# Variants of an antibody Fv against the terminase small subunit

The target was the terminase small subunit: MTKTKKQIKMEKLKRELRFLIDEDNEIEVEKVDRYLNLVSIFYDLDKSIKDKGVMVETVNANQTFLKENPAVTAKTKVNASLLKLDVFFDKKREEYEAKMAKSNEIDEEDFT

The starting Fv, numbered sequentially along each chain, was: VH: EVQLVQSGAEVKKPGASVKVSCKASGYNVTYYPIHWVRQAPGQGLEWIGGIDPEDGDAIYRRKFQGRVTMTADTSTSTVYMELSSLRSEDTAVYYCARILPRRDSYWGQGTLVTVSS VL: DVQVTQSPSSLSASVGDRVTITCRSSQSLLSGNQLSYLSWYLHKPGKAPQLLIYEISKRASGVPDRFSGSGSGTDFTLTISSLQPEDFATYYCMQQGIDSITFGQGTKVEIK

Predicted starting complex, target first:
Amino acid sequence: MTKTKKQIKMEKLKRELRFLIDEDNEIEVEKVDRYLNLVSIFYDLDKSIKDKGVMVETVNANQTFLKENPAVTAKTKVNASLLKLDVFFDKKREEYEAKMAKSNEIDEEDFT
Amino acid sequence: EVQLVQSGAEVKKPGASVKVSCKASGYNVTYYPIHWVRQAPGQGLEWIGGIDPEDGDAIYRRKFQGRVTMTADTSTSTVYMELSSLRSEDTAVYYCARILPRRDSYWGQGTLVTVSS
Amino acid sequence: DVQVTQSPSSLSASVGDRVTITCRSSQSLLSGNQLSYLSWYLHKPGKAPQLLIYEISKRASGVPDRFSGSGSGTDFTLTISSLQPEDFATYYCMQQGIDSITFGQGTKVEIK
Repeated sequence: MTKTKKQIKMEKLKRELRFLIDEDNEIEVEKVDRYLNLVSIFYDLDKSIKDKGVMVETVNANQTFLKENPAVTAKTKVNASLLKLDVFFDKKREEYEAKMAKSNEIDEEDFT
Repeated sequence: EVQLVQSGAEVKKPGASVKVSCKASGYNVTYYPIHWVRQAPGQGLEWIGGIDPEDGDAIYRRKFQGRVTMTADTSTSTVYMELSSLRSEDTAVYYCARILPRRDSYWGQGTLVTVSS
Repeated sequence: DVQVTQSPSSLSASVGDRVTITCRSSQSLLSGNQLSYLSWYLHKPGKAPQLLIYEISKRASGVPDRFSGSGSGTDFTLTISSLQPEDFATYYCMQQGIDSITFGQGTKVEIK
């Protein structure tokens, strides 16, 4: 009844990614699950930056310094991991397009 | 072996609601969506909607939006379809099915719902 | 939503005849905006629908090789090369996209 905007986006993303893979292939299913987990983490890091800013105060030896919010670096690392998984899903989309463009003639053997 | 077993036939009056169950066995129900399809007498197959039992994400055909609710109880490996504000044209055999785009499908035995005064 | 339209609505044929049923989608299934798969089902009264063909041209388990599927873009066909007595049934094409399933209106194949 009261799904968050994040939940709606994650549900839609799951449907799209699961449609691209062989759902009997446990490795491919794991890649979808990992991707969804990383996207969720990405949004949580975004929220931390929004709530606390890109620079935060830290205390060391009774002194206060400004340093980068650790979420900024973590977000960059998570994004890099997401981009690597995007290669896998882009390949799956290319395979779909190639298959659907190929003639589905019975006599494939005529080309061997 | 994968099986989908549905609840028994129902007779309802116009304006009532019906809730049909579909119990999955032979696999983890959270792995794949379950779809609902009906066939009215003399008519073709009609998709109603589908549910992902893992997170409860449900998608309904626009025609049924507002009248249908699909839910899942993963602890009993059972999905449900509830159709409200029944009309005589909702008289049909209702099937649950595990339909995947690249694989064999598995269908329940069907549940006859009769709507009559 | 993608719609699919079958032709003919019914046909009469004799055992041994070659039967062709067509299915036309309202949008190309090759479009990069619409990831879709097309399947064919057989349905007899009192029984659940039976999958015949998935991914346009792949026969489901246990389906005899007299059944074949072909097509691309918007135009798809199911062919029964030599009709058998058990093949008198209603046939449906089905399009499955990410967010929807659509059945054709059906083709009833009757004995002549």

Every structure and every verdict on binding given here came from computation, not from laboratory measurement.

## Round 1

Per the model, binding after VH p.Ile59Val/VL p.Leu35Phe moved sharply downward from the starting design. VH Ile59 had rested against target Arg15, and VL Leu35 against target Phe19, Leu20 and Tyr96. The variant could not be placed reliably, so its contacts were unknown. A bulky ring may have crowded the hydrophobic patch that leucine fitted, but neither mutation was tested alone. Both were dropped.

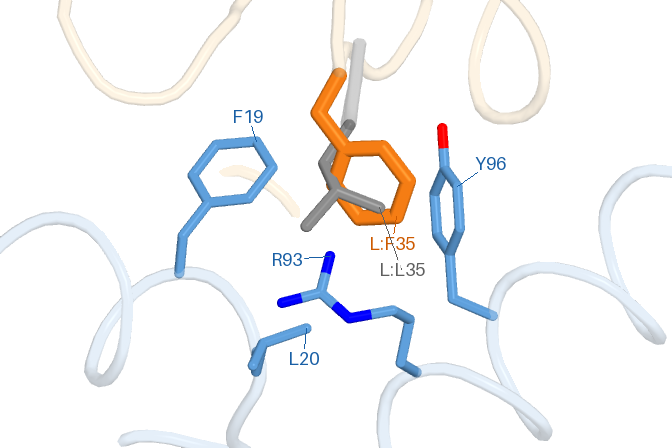
VL p.Leu35Phe is overlaid on the earlier pose, with the old side chain gray, the new one orange, and target Phe19, Leu20, Arg93 and Tyr96 blue. Here and below, any dashes link polar atoms that lie close in one sampled model; the text counts only contacts that most of the models share.

## Round 2

Predicted affinity following VH p.Tyr31Arg/VL p.Gly97Thr turned out higher. In CDR-H1, Tyr31 had offered only a backbone hydrogen bond to target Arg18. Arginine kept it, hydrogen-bonded to the backbone of target Glu23 and formed a salt bridge with target Glu26, plausibly outweighing repulsion from nearby Arg18. VL Thr97, like glycine, only grazed target Phe19. Nearby, VL Gln96 gained packing against Phe19, while VL Asp99 lost its salt bridge to target Arg15. The mutations were carried forward together, their contributions unseparated.

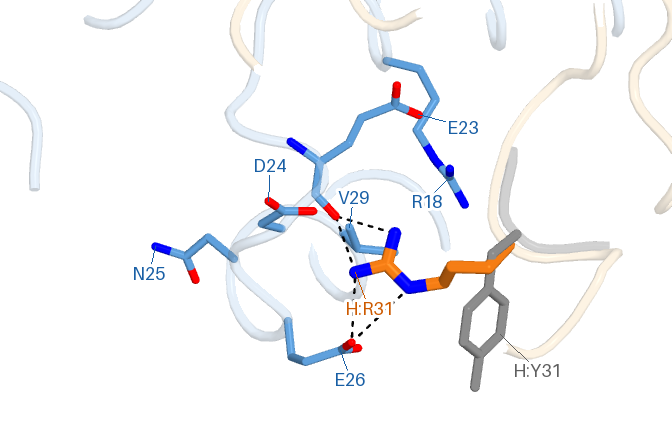
VH p.Tyr31Arg is shown with target Arg18, Glu23, Glu26 and Val29.

## Round 3

All told, the VL p.Lys58Tyr variant was predicted to bind about as well as the best design so far. In that design, this CDR-L2 lysine had no persistent target contact, and tyrosine merely brushed target Lys99. Little was lost or gained, and lysine stayed.

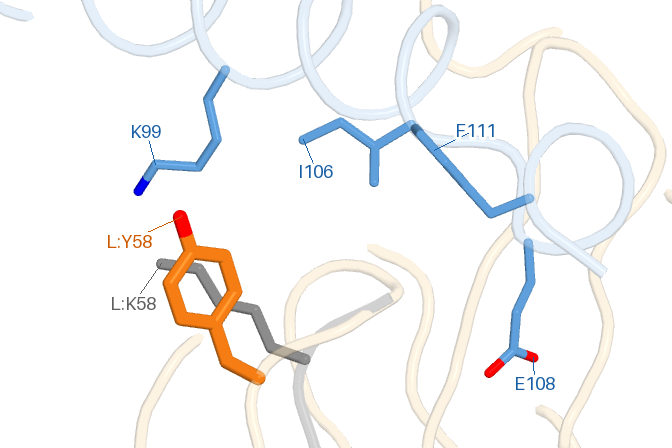
VL p.Lys58Tyr is shown with target Lys99, Ile106, Glu108 and Phe111.

## Round 4

Modelled binding after VL p.Leu30Asp moved neither up nor down appreciably. Leu30 in CDR-L1 had packed against target Met100, which aspartate scarcely reached. VL Asp99 regained its salt bridge to target Arg15, while VH Asp57 lost its bridge to target Lys3. Either these shifts balanced or the leucine contact mattered little. The mutation was not kept.

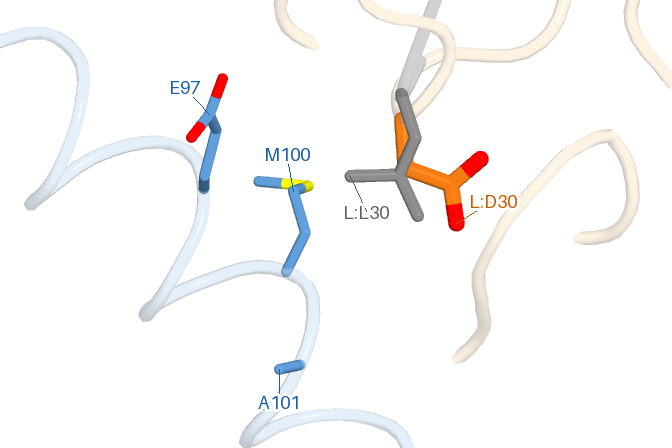
VL p.Leu30Asp appears beside target Glu97, Met100 and Ala101.

## Round 5

Computed affinity following VH p.Arg31Tyr/VL p.Ser36Val/VL p.Lys58Ile turned out lower. Tyrosine at VH 31 retained the backbone bond to target Arg18 but gave up the links to target Glu23 and Glu26. VL Val36 preserved serine's backbone hydrogen bond to target Tyr96, and VL 58 remained without a stable partner. Losing arginine was the most visible explanation, although the other mutations could have contributed. None was retained.

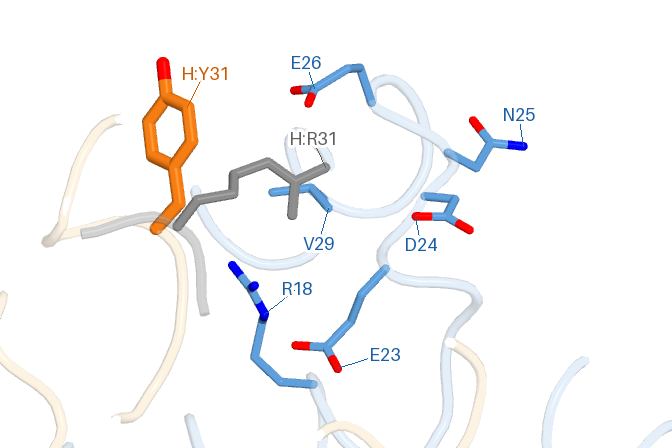
VH p.Arg31Tyr is shown with target Arg18, Glu23, Glu26 and Val29.

## Round 6

All told, the VH p.Arg31Tyr/VL p.Ser36Pro variant was predicted to bind far more weakly, and it was discarded. No dependable bound structure emerged, leaving only chemical inference. Tyrosine could not replace the VH Arg31 salt bridge to target Glu26. Proline, which lacks an amide hydrogen and restricts the backbone, may also have disrupted CDR-L1 where the main chain of Ser36 had bonded to target Tyr96.

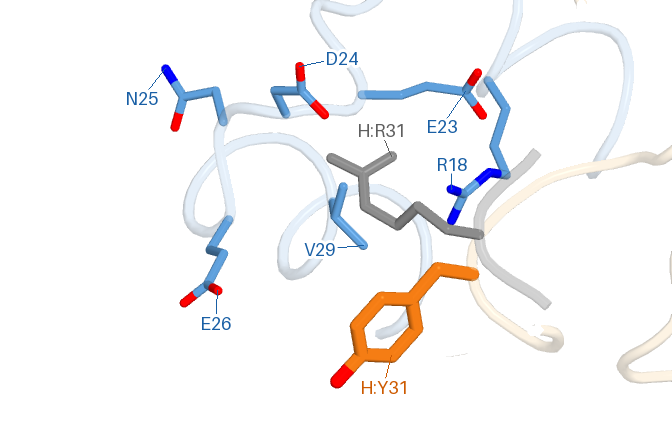
VH p.Arg31Tyr appears among target Arg18, Glu23, Asp24 and Glu26.

## Round 7

Per the model, binding after VL p.Ile98Pro moved upward relative to the best design so far. Ile98 in CDR-L3 had lain against target Lys12, Arg15, Glu16 and Phe19, along one helix. Proline kept all but the Lys12 contact, and neighbouring VL Asp99 gained salt bridges to target Lys12 and Arg15, despite approaching the like-charged Glu16. The compact ring may have held the loop in a shape suited to this helix. Proline was carried forward.

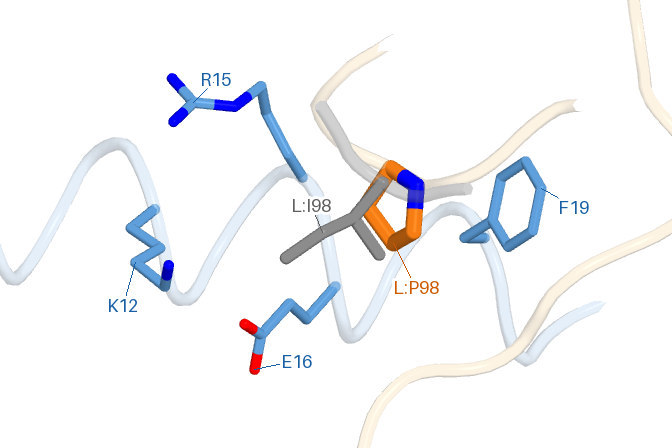
VL p.Ile98Pro is shown with target Lys12, Arg15, Glu16 and Phe19.

## Round 8

Predicted affinity following VL p.Ile56Ala was essentially unchanged. Shortening this CDR-L2 side chain removed its packing against target Met100 and left a glancing contact with target Ser103. VL Glu55 lost its salt bridge to target Lys99, while the backbone of VL Gly71 gained a hydrogen bond to Ser103, perhaps in compensation. Isoleucine stayed.

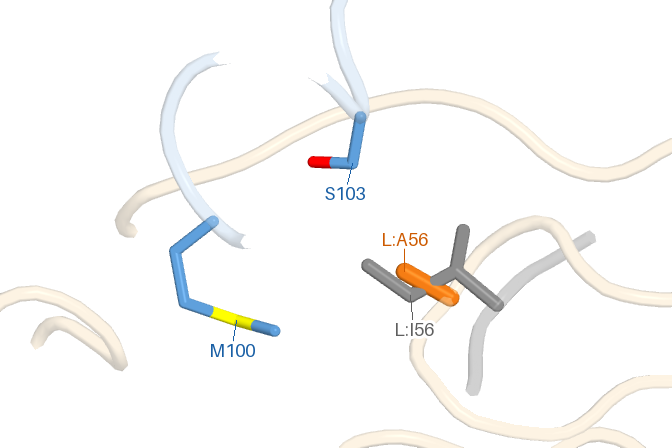
VL p.Ile56Ala appears beside target Met100 and Ser103.

## Round 9

Overall, the VH p.Tyr32Arg variant was expected to bind much as before. Tyr32 in CDR-H1 had packed against target Glu23 and hydrogen-bonded to target Asp24. Arginine kept the packing, bonded to the Glu23 backbone and paired with target Glu26, but lay near the positive target Arg18. Because VH Arg31 lost its own bond to Glu23, the adjacent arginines may have competed for partners. The mutation was not adopted.

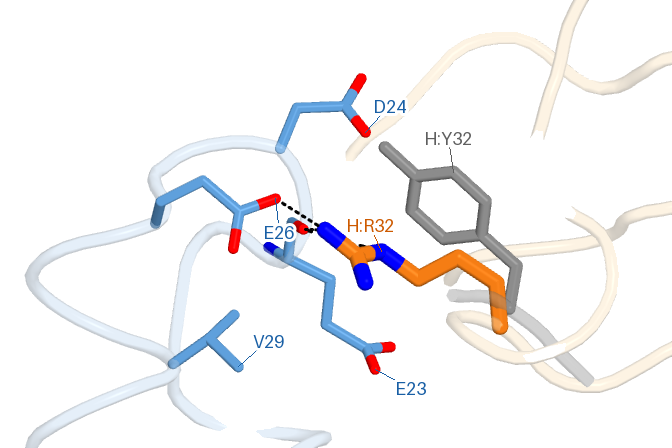
VH p.Tyr32Arg is shown with target Glu23, Asp24, Glu26 and Val29.

## Round 10

Modelled binding after VL p.Pro98Leu moved downward. Leucine still packed against target Glu16 and Phe19, but met target Arg15 through a backbone hydrogen bond instead. Salt bridges from VL Asp99 to target Lys12 and from VH Asp55 to target Lys14 disappeared. Proline, which stayed, had now outperformed both isoleucine and leucine, suggesting that loop shape mattered more here than hydrophobic bulk.

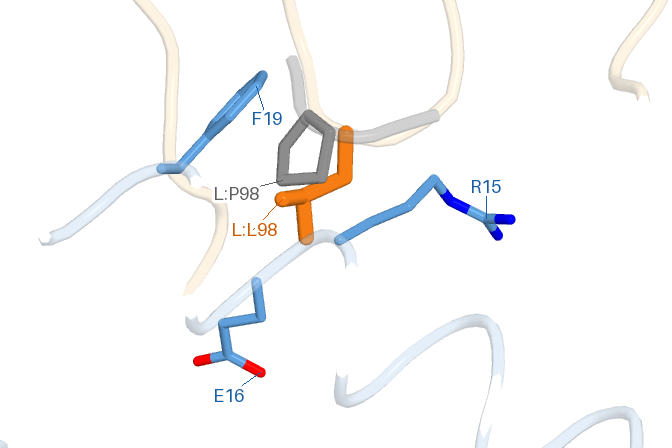
VL p.Pro98Leu appears beside target Arg15, Glu16 and Phe19.

## Round 11

Computed affinity following VH p.Glu54Asp/VH p.Ile59Tyr turned out about the same. In CDR-H2, the shorter acid still paired with target Lys14, and tyrosine took over isoleucine's packing against target Arg15. VL Asp99 exchanged its salt bridges to target Lys12 and Arg15 for packing against Arg15, and VH Arg102 lost its bond to the backbone of target Leu20. Those polar links therefore seemed dispensable in this setting. Neither mutation was kept.

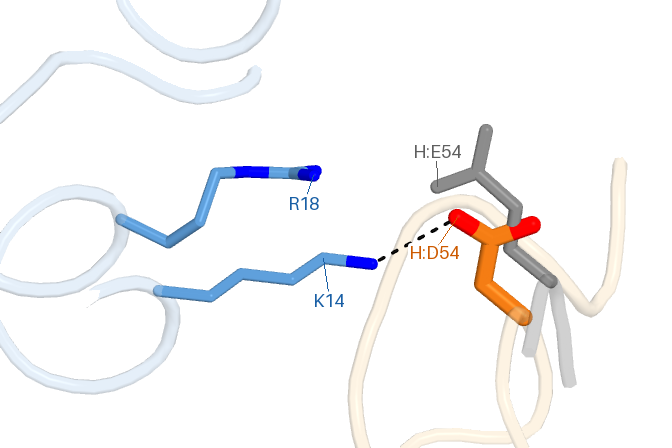
VH p.Glu54Asp is shown with target Lys14 and Arg18.

## Round 12

All told, the VH p.Glu54Asp/VL p.Leu30Trp variant bound much like the best design so far in the model. VH Asp54 again preserved the salt bridge to target Lys14. VL Trp30 leaned on target Met100 as leucine had, so its larger surface apparently added little. Both mutations were set aside.

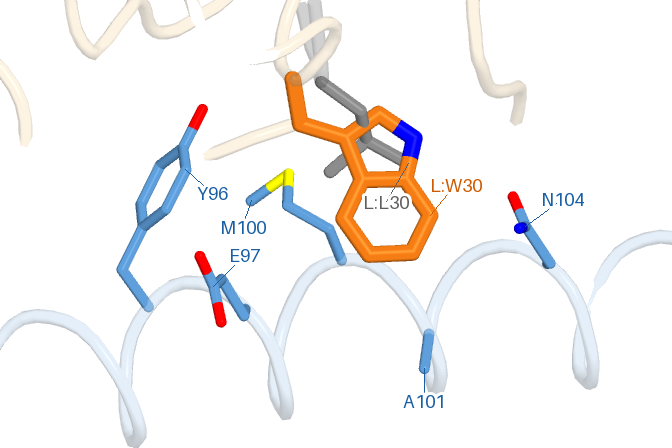
VL p.Leu30Trp appears among target Tyr96, Glu97, Met100 and Ala101.

## Round 13

Per the model, binding after VH p.Pro101Leu/VL p.Gly32Asp held roughly level. Leucine replaced the CDR-H3 proline against target Phe19, suggesting that either nonpolar side chain could serve. VL 32 had no lasting target contact before or after. VH Arg103 lost packing against target Asp24, while VL Ile56 and Gly71 gained contacts with target Ser103. Neither mutation was carried forward.

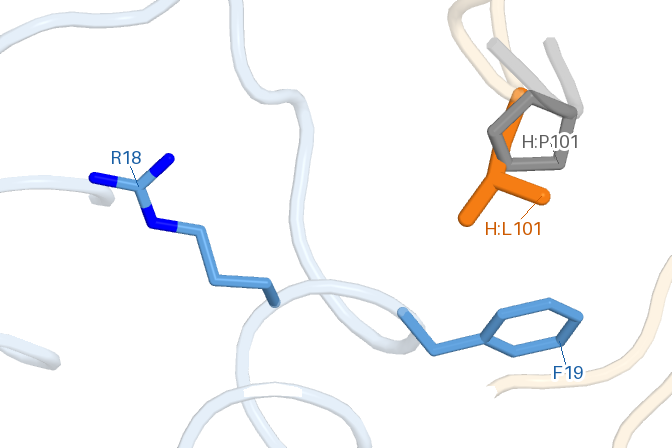
VH p.Pro101Leu is shown with target Arg18 and Phe19.

## Round 14

Predicted affinity following VL p.Asn33Leu/VL p.Gln34Tyr/VL p.Asp99Ile turned out lower. In CDR-L1, position 33 stayed unengaged, while Tyr34 packed against target Glu16, which glutamine had only skimmed. In CDR-L3, Ile99 forfeited aspartate's salt bridges to target Lys12 and Arg15 and hardly reached the latter. Removing an acid from this basic surface without replacement packing was a plausible cause, though not an isolated one. All were rejected.

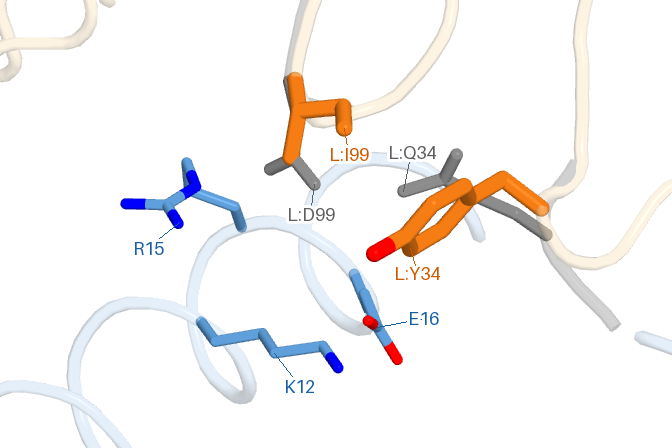
VL p.Asp99Ile and VL p.Gln34Tyr appear with target Lys12, Arg15 and Glu16.

## Round 15

Overall, the VH p.Tyr32His/VL p.Tyr37Phe/VL p.Asp99Ile variant was computed to bind more weakly. VH His32 kept the packing against target Glu23 but lost the hydrogen bond to target Asp24. VL Phe37 retained contact with target Phe19 and Tyr96 and added Met100. VL Ile99 again surrendered the salt bridges to target Lys12 and Arg15. Its recurrence in a weaker variant strengthened the case for aspartate without proving it. None of the mutations was kept.

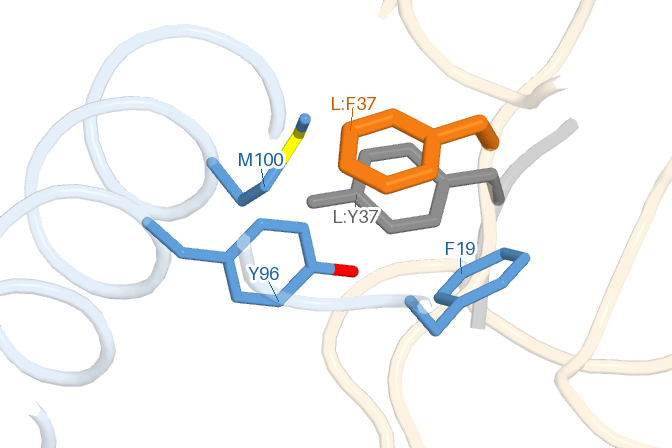
VL p.Tyr37Phe is shown with target Phe19, Tyr96 and Met100.

## Round 16

Modelled binding after VH p.Tyr32Phe/VH p.Leu100Phe/VH p.Arg103His moved upward. Leu100 in CDR-H3 had scarcely met target Glu23, whereas phenylalanine packed against target Arg18, Phe19 and Glu23. VH Phe32 and His103 both lay against Glu23, giving up, respectively, a hydrogen bond and a salt bridge to target Asp24. VH Arg31 gained packing against target Glu23 and Val29. Fuller packing seemingly outweighed the lost polar contacts, but the credit belonged to the whole set, which was carried forward.

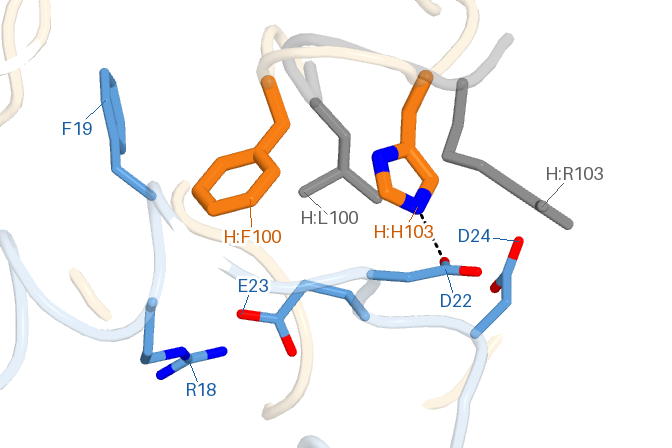
VH p.Arg103His and VH p.Leu100Phe appear with target Arg18, Phe19, Glu23 and Asp24.

## Round 17

Predicted affinity following VH p.Phe100Glu turned out lower. Glutamate lost the ring's packing against target Arg18, Phe19 and Glu23 and placed a negative charge near Glu23, against which VH Arg31 also ceased to pack. This single mutation showed that VH 100 mattered in the model, probably through both lost packing and added repulsion. Phenylalanine stayed.

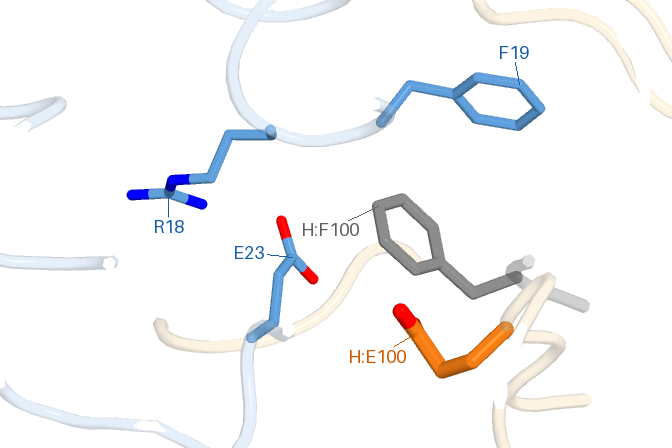
VH p.Phe100Glu is shown with target Arg18, Phe19 and Glu23.

## The final design and what the predictions favored

The round 16 variant ranked highest overall. It carried VH p.Tyr31Arg/p.Tyr32Phe/p.Leu100Phe/p.Arg103His and VL p.Gly97Thr/p.Ile98Pro. Its predicted binding was far better than that of the starting design, and its interface was modelled with moderate confidence.

Its sequence was: VH: EVQLVQSGAEVKKPGASVKVSCKASGYNVTRFPIHWVRQAPGQGLEWIGGIDPEDGDAIYRRKFQGRVTMTADTSTSTVYMELSSLRSEDTAVYYCARIFPRHDSYWGQGTLVTVSS VL: DVQVTQSPSSLSASVGDRVTITCRSSQSLLSGNQLSYLSWYLHKPGKAPQLLIYEISKRASGVPDRFSGSGSGTDFTLTISSLQPEDFATYYCMQQTPDSITFGQGTKVEIK

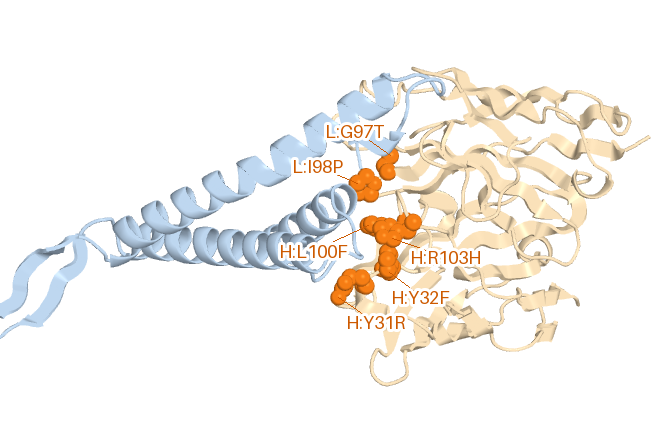
The whole final complex is shown with the target pale blue, the binder pale orange and the side chains that differ from the start as orange spheres.

The predictions favored a nonpolar enclosure for target Phe19, built from an aromatic ring at VH 100, proline at VL 98, and VH Pro101, VL Leu35 and VL Tyr37. Beside it, the backbones of VL Leu29 and Ser36 hydrogen-bonded to target Tyr96.

Around this core they favored complementary charges: arginine at VH 31 facing target Glu26, acids at VH 52, 54, 55 and 57 facing target Lys14, Arg15 and Arg18, and probably aspartate at VL 99 facing target Lys12 and Arg15. VL 30, 56 and 58 tolerated substitution without benefit.

The predictions argued against an acid at VH 100 and against larger aliphatic residues in place of VL Pro98. On the less certain evidence of combined mutations, they also discouraged tyrosine at VH 31, isoleucine at VL 99, added bulk at VL 35 and proline at VL 36.